The surface covered by this antibody Fv is made of helices and loops, with exposed hydrophobic side chains lying among charged and polar ones. It belongs to a winged helix-turn-helix domain-containing protein from Paenibacillus macerans. Nothing was tested at the bench: all structures and binding effects here are model predictions.

Target sequence: MKNDLPCALSHSEILLLTRLTENLGHIVRYNELLSVLFTEISVSDLQVYISRLRKKIEENPRKPKYLISIKGIGYMLMANRK

Starting Fv: VH: QVQLQQSGAELVRPGTSVKISCKASGYIETFLGMGWVKQRPGHGLEWIGDINDEIDKINYNEKFKGKATLTADTSSSTAYMQLSSLTSEDSAVYFCATKRDGKMYWGQGTTLTVSS VL: DIQMTQSSSSFSVSLGDRTTITCKASEDISVILAWFQQKPGNAPRLLISGSSRLQTGVPSRFSGSGSGKDYTLSITSLQTEDVATYYCQQYRKSPRTFGGGTKLEIK

In silico complex, binder last:
């Protein structure tokens, strides 16, 4: 989880991040992530939301450390190590 | 509860354009996402495209690029679909649809008849 | 675009029987598939999302399964109200695409 969250999250970004945080360290499948959103979207559209989240929580969005893609399956939010 | 009200039936001449509206009402808090479906007798359902104002994204089925134009007015909770260069193959019932709180809502359908 | 194929356009089925409707995707859609029911004169109704997640208010005699490219809708103990056309739809990639539909009729 990013310690410095410098910008506001959109409504859908909050819903997605909440579900990912509830399952910290575990894969959340595409189907489950789509179920929290209230608009007509596809997995391809989900990628836009994930990209926007990464820009807000990752030091380098192109090399994410926290919000990890599990190709073909879903996404996972990683906890920090002590 | 969400309700989708579409504009009324249209009878138009070939070569013209038509704009079908879909107004969302009920409990709507943030933004308007809307999908559009075409159904001709004997041809099943075709997804025309969808618009999502939250992410500024419009997706078109390749078959409908150049035929359909999707827009939305978030302040009035209304989505629009314009169909251009109408032919008899555009005669169909058109539905709008959206998803809210895990439930899918549909408009009542708009019948378009393109007659020579 | 991902193409969805429903190989059977219609079935005649007896009341109380079990039936299955199949749907095949042109590429792996990773269970990102919906099933719709439509009766004449009505808008479609979402039955199942995510291949197997039954929507609220849909009878438990409906179920879905499948993976990869191959998916199945099952109806056990067919009722008269189940006479309809059934469509699969993938939403793995934009744009969403429907199968051609399978019409159930009573013998």
């Amino acid at each position: 989880m990013k310690n410095d969250l410098p910008c506001a999250l959109s409504h859908s970004e909050i819903l997605l991040l909440t579900r990912l945080t509830e399952n910290l360290g575990h894969i959340v499948r595409y189907n489950e992530l789509l179920s929290v959103l209230f608009t007509e979207i596809s997995v391809s559209d989900l990628q836009v939301y994930i990209s926007r989240l990464r820009k807000k929580i990752e030091e380098n969005p192109r090399k994410p450390k926290y919000l990890i893609s599990i190709k073909g399956i879903g996404y996972m939010l990683m906890a920090n190590r002590k | 509860q969400v309700q989708l009200q579409q504009s009324g039936a249209e009878l138009v001449r070939p070569g013209t354009s038509v704009k079908i509206s879909c107004k969302a009402s009920g409990y709507i808090e943030t933004f308007l996402g809307m999908g559009w479906v075409k159904q001709r007798p004997g041809h099943g359902l075709e997804w025309i495209g969808d618009i999502n104002d939250e992410i500024d994204k419009i997706n078109y089925n390749e078959k409908f690029k150049g035929k359909a134009t999707l827009t939305a007015d978030t302040s009035s909770s209304t989505a629009y679909m314009q169909l251009s260069s109408l032919t008899s193959e555009d005669s169909a019932v058109y539905f709008c649809a959206t998803k809210r709180d895990g439930k899918m809502y549909w408009g009542q359908g708009t019948t378009l008849t393109v007659s020579s | 675009d991902i193409q969805m194929t429903q190989s059977s356009s219609s079935f005649s089925v007896s009341l109380g029987d079990r039936t299955t409707i199949t749907c095949k995707a042109s590429e792996d859609i990773s269970v990102i598939l919906a099933w719709f029911q439509q009766k004449p004169g009505n808008a479609p109704r979402l039955l199942i999302s995510g291949s197997s997640r039954l929507q609220t208010g849909v009878p438990s005699r409906f179920s879905g399964s499948g993976s990869g490219k191959d998916y199945t809708l099952s109806i056990t103990s067919l009722q008269t109200e189940d006479v309809a056309t059934y469509y699969c739809q993938q939403y793995r990639k934009s744009p969403r695409t429907f199968g051609g539909g399978t019409k159930l009729e009573i013998k």

Antibody residues are marked HC (heavy chain) or LC (light chain) and numbered sequentially along each chain. Every candidate was compared with the parent sequence, the best design up to that point.

The first candidate was LC Lys93Arg, in CDR-L3, where the lysine only grazed target Ser42. Predicted affinity was essentially unchanged, and the parent was kept. Arginine grazed the same serine, so exchanging one positive side chain for another apparently added little.

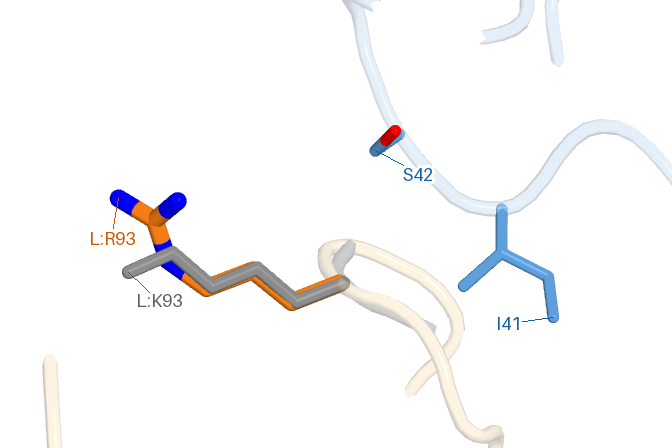
LC Lys93Arg near target Ile41 and Ser42, with the old binder overlaid on the new pose (old side chain gray, new orange, target blue). Only one of the repeated predictions is pictured each time, with dashes for its possible hydrogen bonds; the text goes by what most predictions agree on, which may be fewer bonds.

HC Lys99Ser shortened a CDR-H3 residue that brushed target Phe38, Thr39 and Glu40. It ranked level with the parent and was not adopted. Serine packed against Glu40 and hydrogen-bonded to this loop's backbone, yet these contacts brought no net gain.

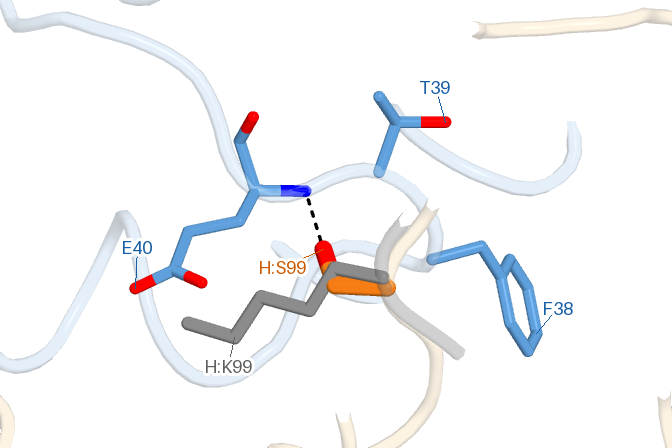
HC Lys99Ser beside target Phe38, Thr39 and Glu40.

In CDR-H1, HC Phe31Asp replaced a ring resting on target Phe38. The candidate ranked lower and could not be placed reliably on the target. A carboxylate is probably a poor substitute for aromatic packing.

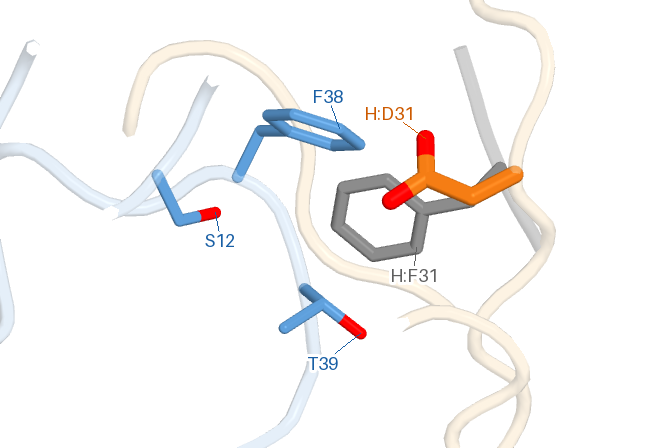
HC Phe31Asp overlaid on the parent's pose, with target Ser12, Phe38 and Thr39.

HC Gly33Tyr added a side chain where glycine had scarcely reached target Thr39. Predicted affinity was higher, and this became the parent sequence. Tyrosine packed on Thr39 and hydrogen-bonded to the backbone of target Glu40, likely filling unused space. HC Lys99 also gained a salt bridge to Glu40, and CDR-L2 gained hydrogen bonds to target Asn31.

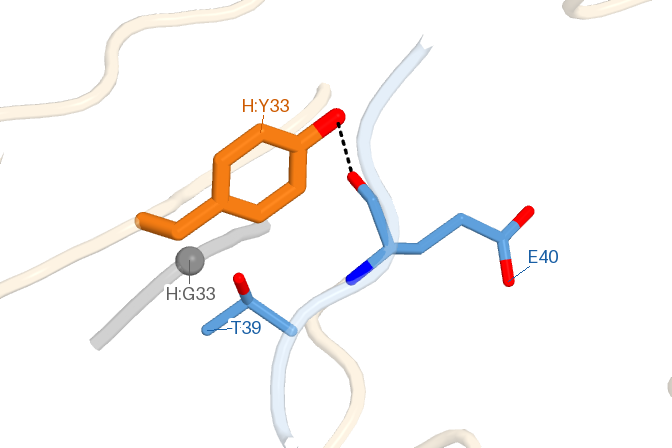
HC Gly33Tyr with target Thr39 and Glu40.

Next came HC Asn52Ile/HC Glu54Gln/LC Tyr91Asp. Both CDR-H2 residues had hydrogen-bonded to target Tyr49, the glutamate also to Ser10 and Ser12, while LC Tyr91 packed on target Leu34. The combination ranked far lower, with no dependable pose. Lost hydrogen bonding and a charge beside leucine are both plausible causes.

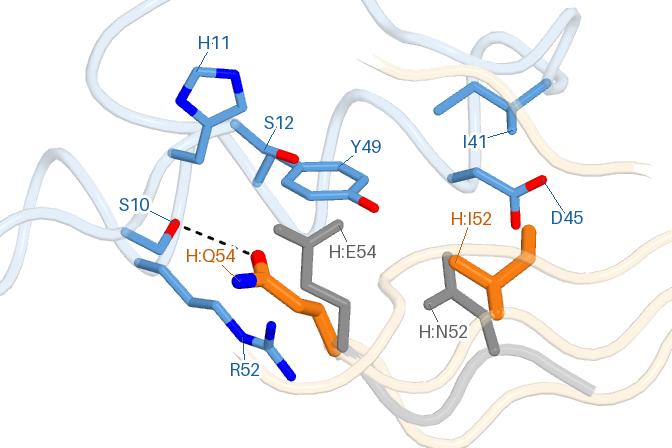
HC Asn52Ile/HC Glu54Gln amid target Ser12, Tyr49, Arg52 and their neighbors.

In HC Glu29Trp/LC Ile32Phe/LC Ser94Gln, the glutamate had been marginal, the isoleucine lay against target Tyr30, Asn31 and Leu34, and the serine hydrogen-bonded to target Ser42. The set was computed to be strongly unfavorable. Tryptophan found no steady partner, phenylalanine traded Tyr30 for target Val43, and glutamine lost the hydrogen bond. CDR-L2 also lost its bonds to Asn31, suggesting that the added bulk shifted the fit.

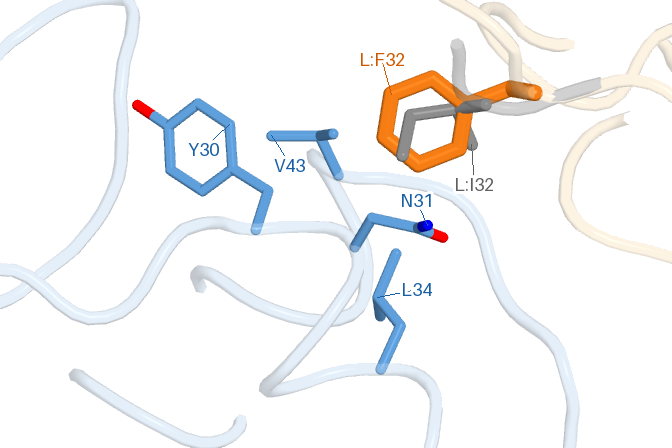
LC Ile32Phe among target Tyr30, Asn31, Leu34 and Val43.

HC Lys99Tyr altered the lysine that now packed on target Thr39 and Glu40 and paired with the latter's charge. Predicted affinity was lower. Tyrosine kept the packing but could not form the salt bridge. The charge may have become useful only once HC Tyr33 was present, which would explain why serine was tolerated earlier.

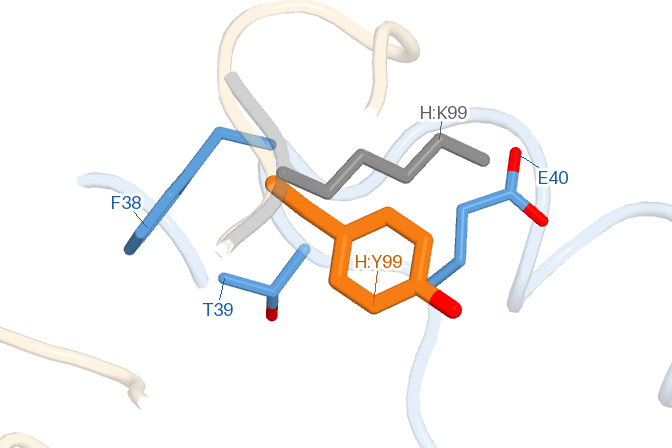
HC Lys99Tyr beside target Phe38, Thr39 and Glu40.

HC Asn59His/LC Gly50Leu/LC Arg92Trp changed residues that contacted, respectively, target Asp45, Asn31, and Tyr30 with Val43. This candidate ranked lower. Histidine and tryptophan preserved their predecessors' contacts, while leucine packed on target Asn31 and Ser35 but lost glycine's backbone hydrogen bond. The salt bridge from HC Lys57 to Asp45 also vanished, so extra packing perhaps came at the expense of polar contacts.

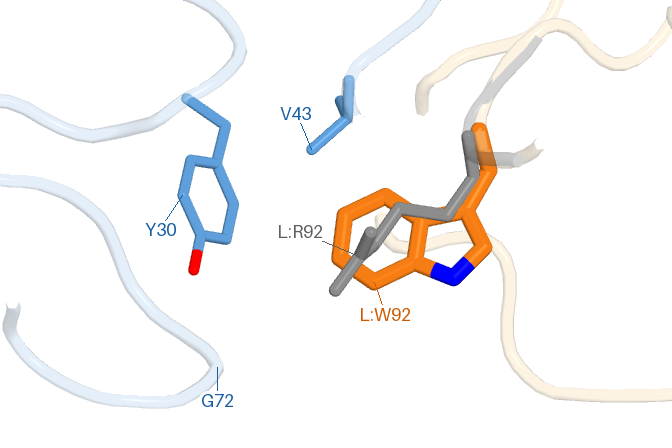
LC Arg92Trp with target Tyr30, Val43 and Gly72.

HC Ile55Tyr enlarged a CDR-H2 residue nestled among target Asp45, Val48, Tyr49 and Arg52. Predicted affinity was much lower, and the pose became uncertain. The site may be too tight for an aromatic ring.

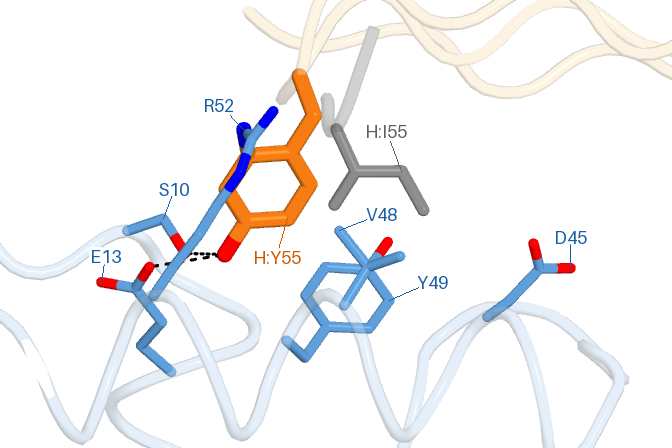
HC Ile55Tyr facing target Asp45, Val48, Tyr49 and Arg52.

HC Leu32Lys/HC Glu54Asp/HC Lys57Arg combined a position lacking steady contact, the glutamate bonded to target Ser10, Ser12 and Tyr49, and the lysine paired with target Asp45. It was computed to be favorable, and all three mutations entered the parent sequence. Aspartate kept the bonds to Ser12 and Tyr49, while HC Lys32 had no steady partner yet. Arginine retained the salt bridge, packed on target Val48 and bonded to the backbone of target Ser44. Its broader reach may have helped, though no mutation was tested alone.

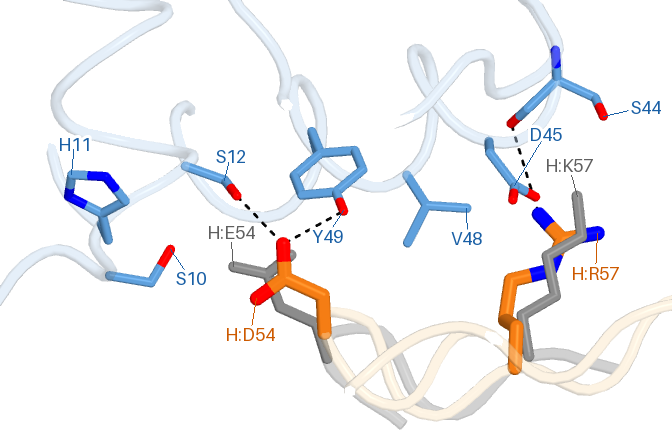
HC Glu54Asp/HC Lys57Arg with target Ser12, Ser44, Asp45, Val48 and Tyr49.

LC Ser94Leu replaced a serine that by now only skimmed target Ser44. The candidate ranked higher and became the parent. Leucine packed on target Ser42, nearby LC Tyr91 met target Ile41, and LC Arg92 regained a backbone hydrogen bond with target Val43. The larger nonpolar side chain probably seated CDR-L3 more snugly.

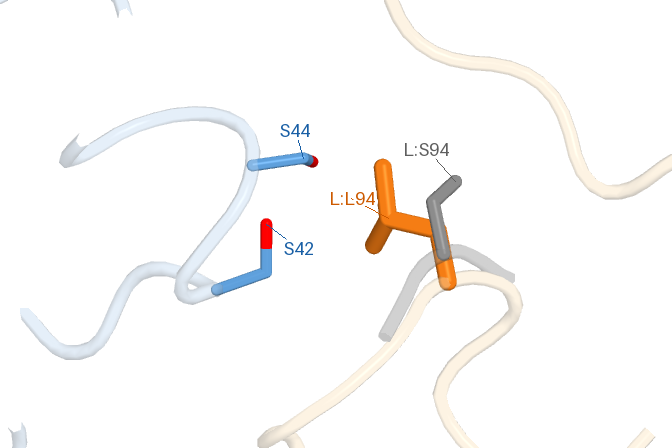
LC Ser94Leu near target Ser42 and Ser44.

HC Asp54Asn/LC Tyr91Val/LC Arg96Ser involved the aspartate bonded to target Ser12 and Tyr49, the tyrosine lying on target Glu40 and Ile41, and the arginine bonded to the Glu40 backbone. Predicted affinity fell sharply. Asparagine lost both hydrogen bonds, valine reached only Ile41, and serine made no lasting contact. Several anchors seem to have weakened together.

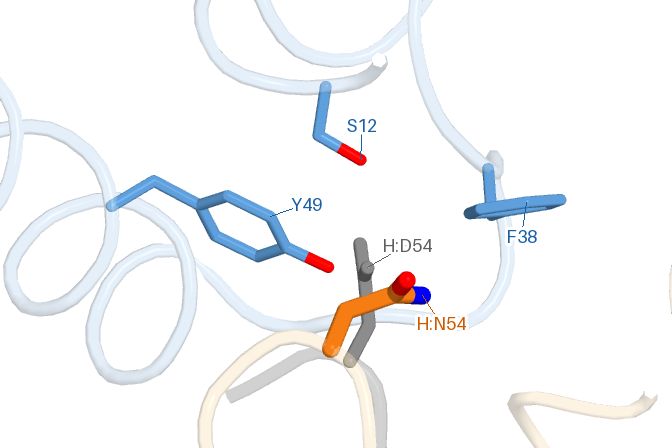
HC Asp54Asn with target Ser12, Phe38 and Tyr49.

For HC Lys32Asn/LC Ser30Glu/LC Gly50Arg, the parent's lysine now rested on target Phe38, its serine was peripheral, and its glycine bonded through the backbone to target Asn31. The result ranked far lower. Asparagine lost Phe38, glutamate stayed peripheral, and arginine packed on target Ser35 without the backbone bond. As with leucine, a side chain at LC position 50 may have hindered close approach, though both came with other mutations.

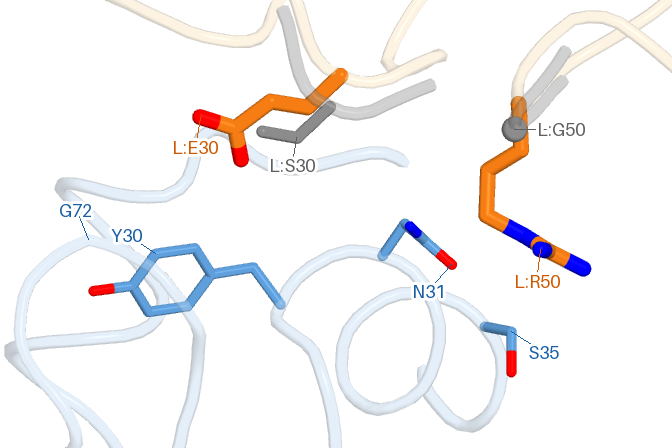
LC Ser30Glu/LC Gly50Arg near target Tyr30, Asn31, Ser35 and Gly72.

HC Ile55Arg returned to the isoleucine packed among target Asp45, Val48, Tyr49 and Arg52. It was computed to be highly unfavorable, and no trustworthy pose emerged. Like tyrosine, arginine may be too large here, and it would also put a positive charge near Arg52.

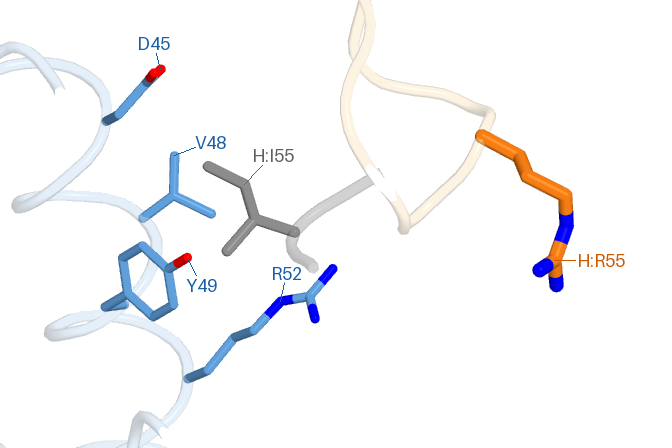
HC Ile55Arg overlaid on the parent's pose, with target Asp45, Val48, Tyr49 and Arg52.

HC Asp54Glu/HC Lys99Pro/LC Tyr91His changed the acid bonded to target Ser12 and Tyr49, the lysine paired with target Glu40, and the ring on target Glu40 and Ile41. Predicted affinity was lower. Glutamate kept both hydrogen bonds and histidine bonded to the Ile41 backbone, but proline gave up the salt bridge. That loss, along with reduced packing on target Phe38, may account for the decline.

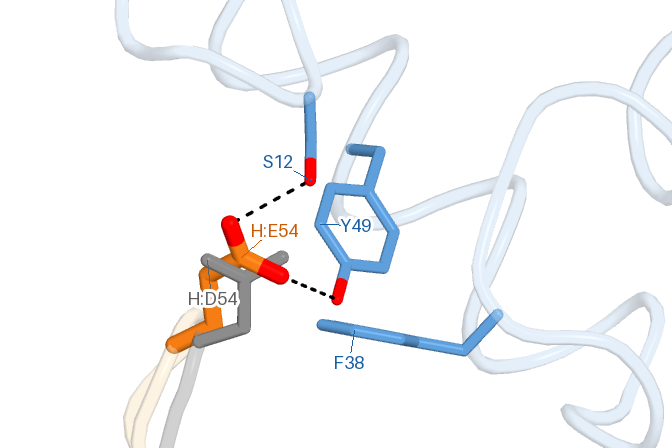
HC Asp54Glu with target Ser12, Phe38 and Tyr49.

HC Tyr33Asn exchanged the ring covering target Phe38 and Thr39 for a small amide. It ranked far below the parent. Asparagine reached only Thr39, and HC Lys32 and HC Asp54 lost Phe38 too, suggesting that the tyrosine supported the packing around it.

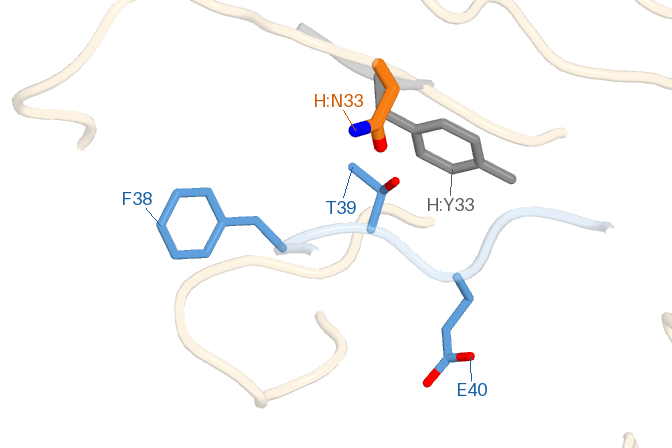
HC Tyr33Asn beside target Phe38, Thr39 and Glu40.

With HC Arg57Phe, the residue at stake paired with target Asp45 and leaned on Val48. Predicted affinity was much lower, and the binding geometry was left in doubt. Phenylalanine cannot form the salt bridge that both lysine and arginine had made, a likely reason for the drop.

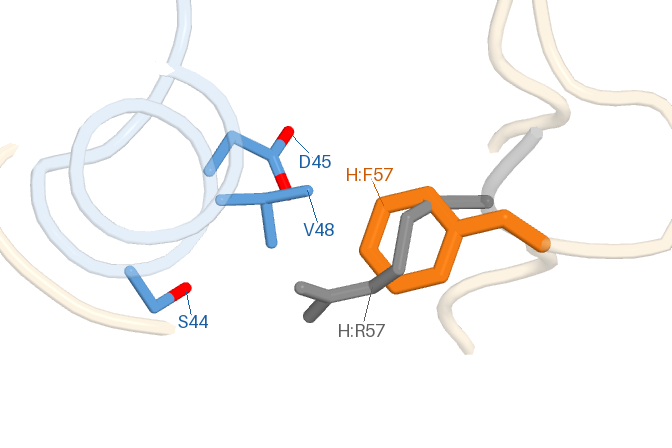
HC Arg57Phe overlaid on the parent's pose, with target Ser44, Asp45 and Val48.

HC Ile55Val/HC Arg57Lys/LC Tyr91Val trimmed two residues packed around target Asp45 and Val48, and another on target Glu40 and Ile41. The trio was computed to be strongly unfavorable and gave no reliable pose. Even conservative reductions may add up to a loose interface, though their separate effects are unknown.

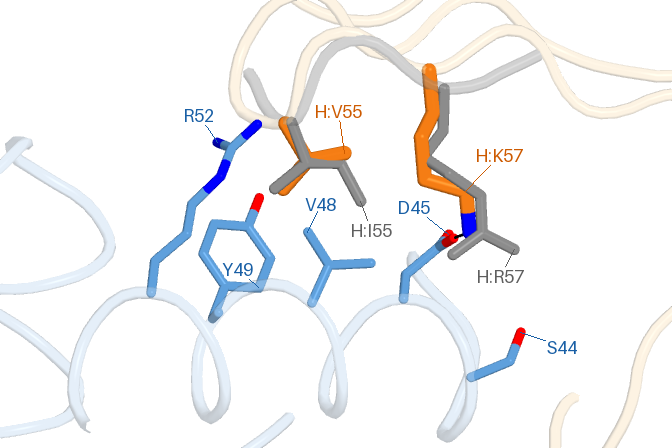
HC Ile55Val/HC Arg57Lys with target Ser44, Asp45, Val48, Tyr49 and Arg52.

The best design overall carried HC Leu32Lys/HC Gly33Tyr/HC Glu54Asp/HC Lys57Arg/LC Ser94Leu. It ranked far above the starting Fv, and its interface was predicted with confidence.

Final Fv: VH: QVQLQQSGAELVRPGTSVKISCKASGYIETFKYMGWVKQRPGHGLEWIGDINDDIDRINYNEKFKGKATLTADTSSSTAYMQLSSLTSEDSAVYFCATKRDGKMYWGQGTTLTVSS VL: DIQMTQSSSSFSVSLGDRTTITCKASEDISVILAWFQQKPGNAPRLLISGSSRLQTGVPSRFSGSGSGKDYTLSITSLQTEDVATYYCQQYRKLPRTFGGGTKLEIK

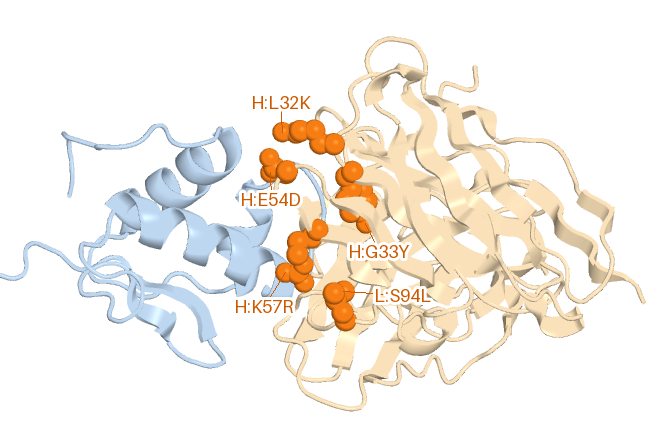
The final complex, with the target pale blue, the binder pale orange and the mutated side chains as orange spheres.

Against this target, the predictions favor close packing along the loop from Phe38 to Ser42: a large aromatic at HC position 33 over target Phe38 and Thr39, and leucine at LC position 94 against target Ser42. They favor positive partners for two target acids, with HC Arg57 at Asp45 and, alongside HC Tyr33, HC Lys99 at Glu40. A medium-sized branched hydrophobe, HC Ile55, suits the patch around target Val48 and Tyr49, and an acid at HC position 54 suits the hydroxyls of target Ser12 and Tyr49. With less certainty, since they were only changed in combinations, LC Gly50 near target Asn31 and LC Tyr91 on target Ile41 appear worth keeping. The changes to avoid, by these predictions, are bulk or positive charge at HC position 55, aromatics in place of the salt-bridging residues, and small polar or acidic replacements for rings that cover target Phe38.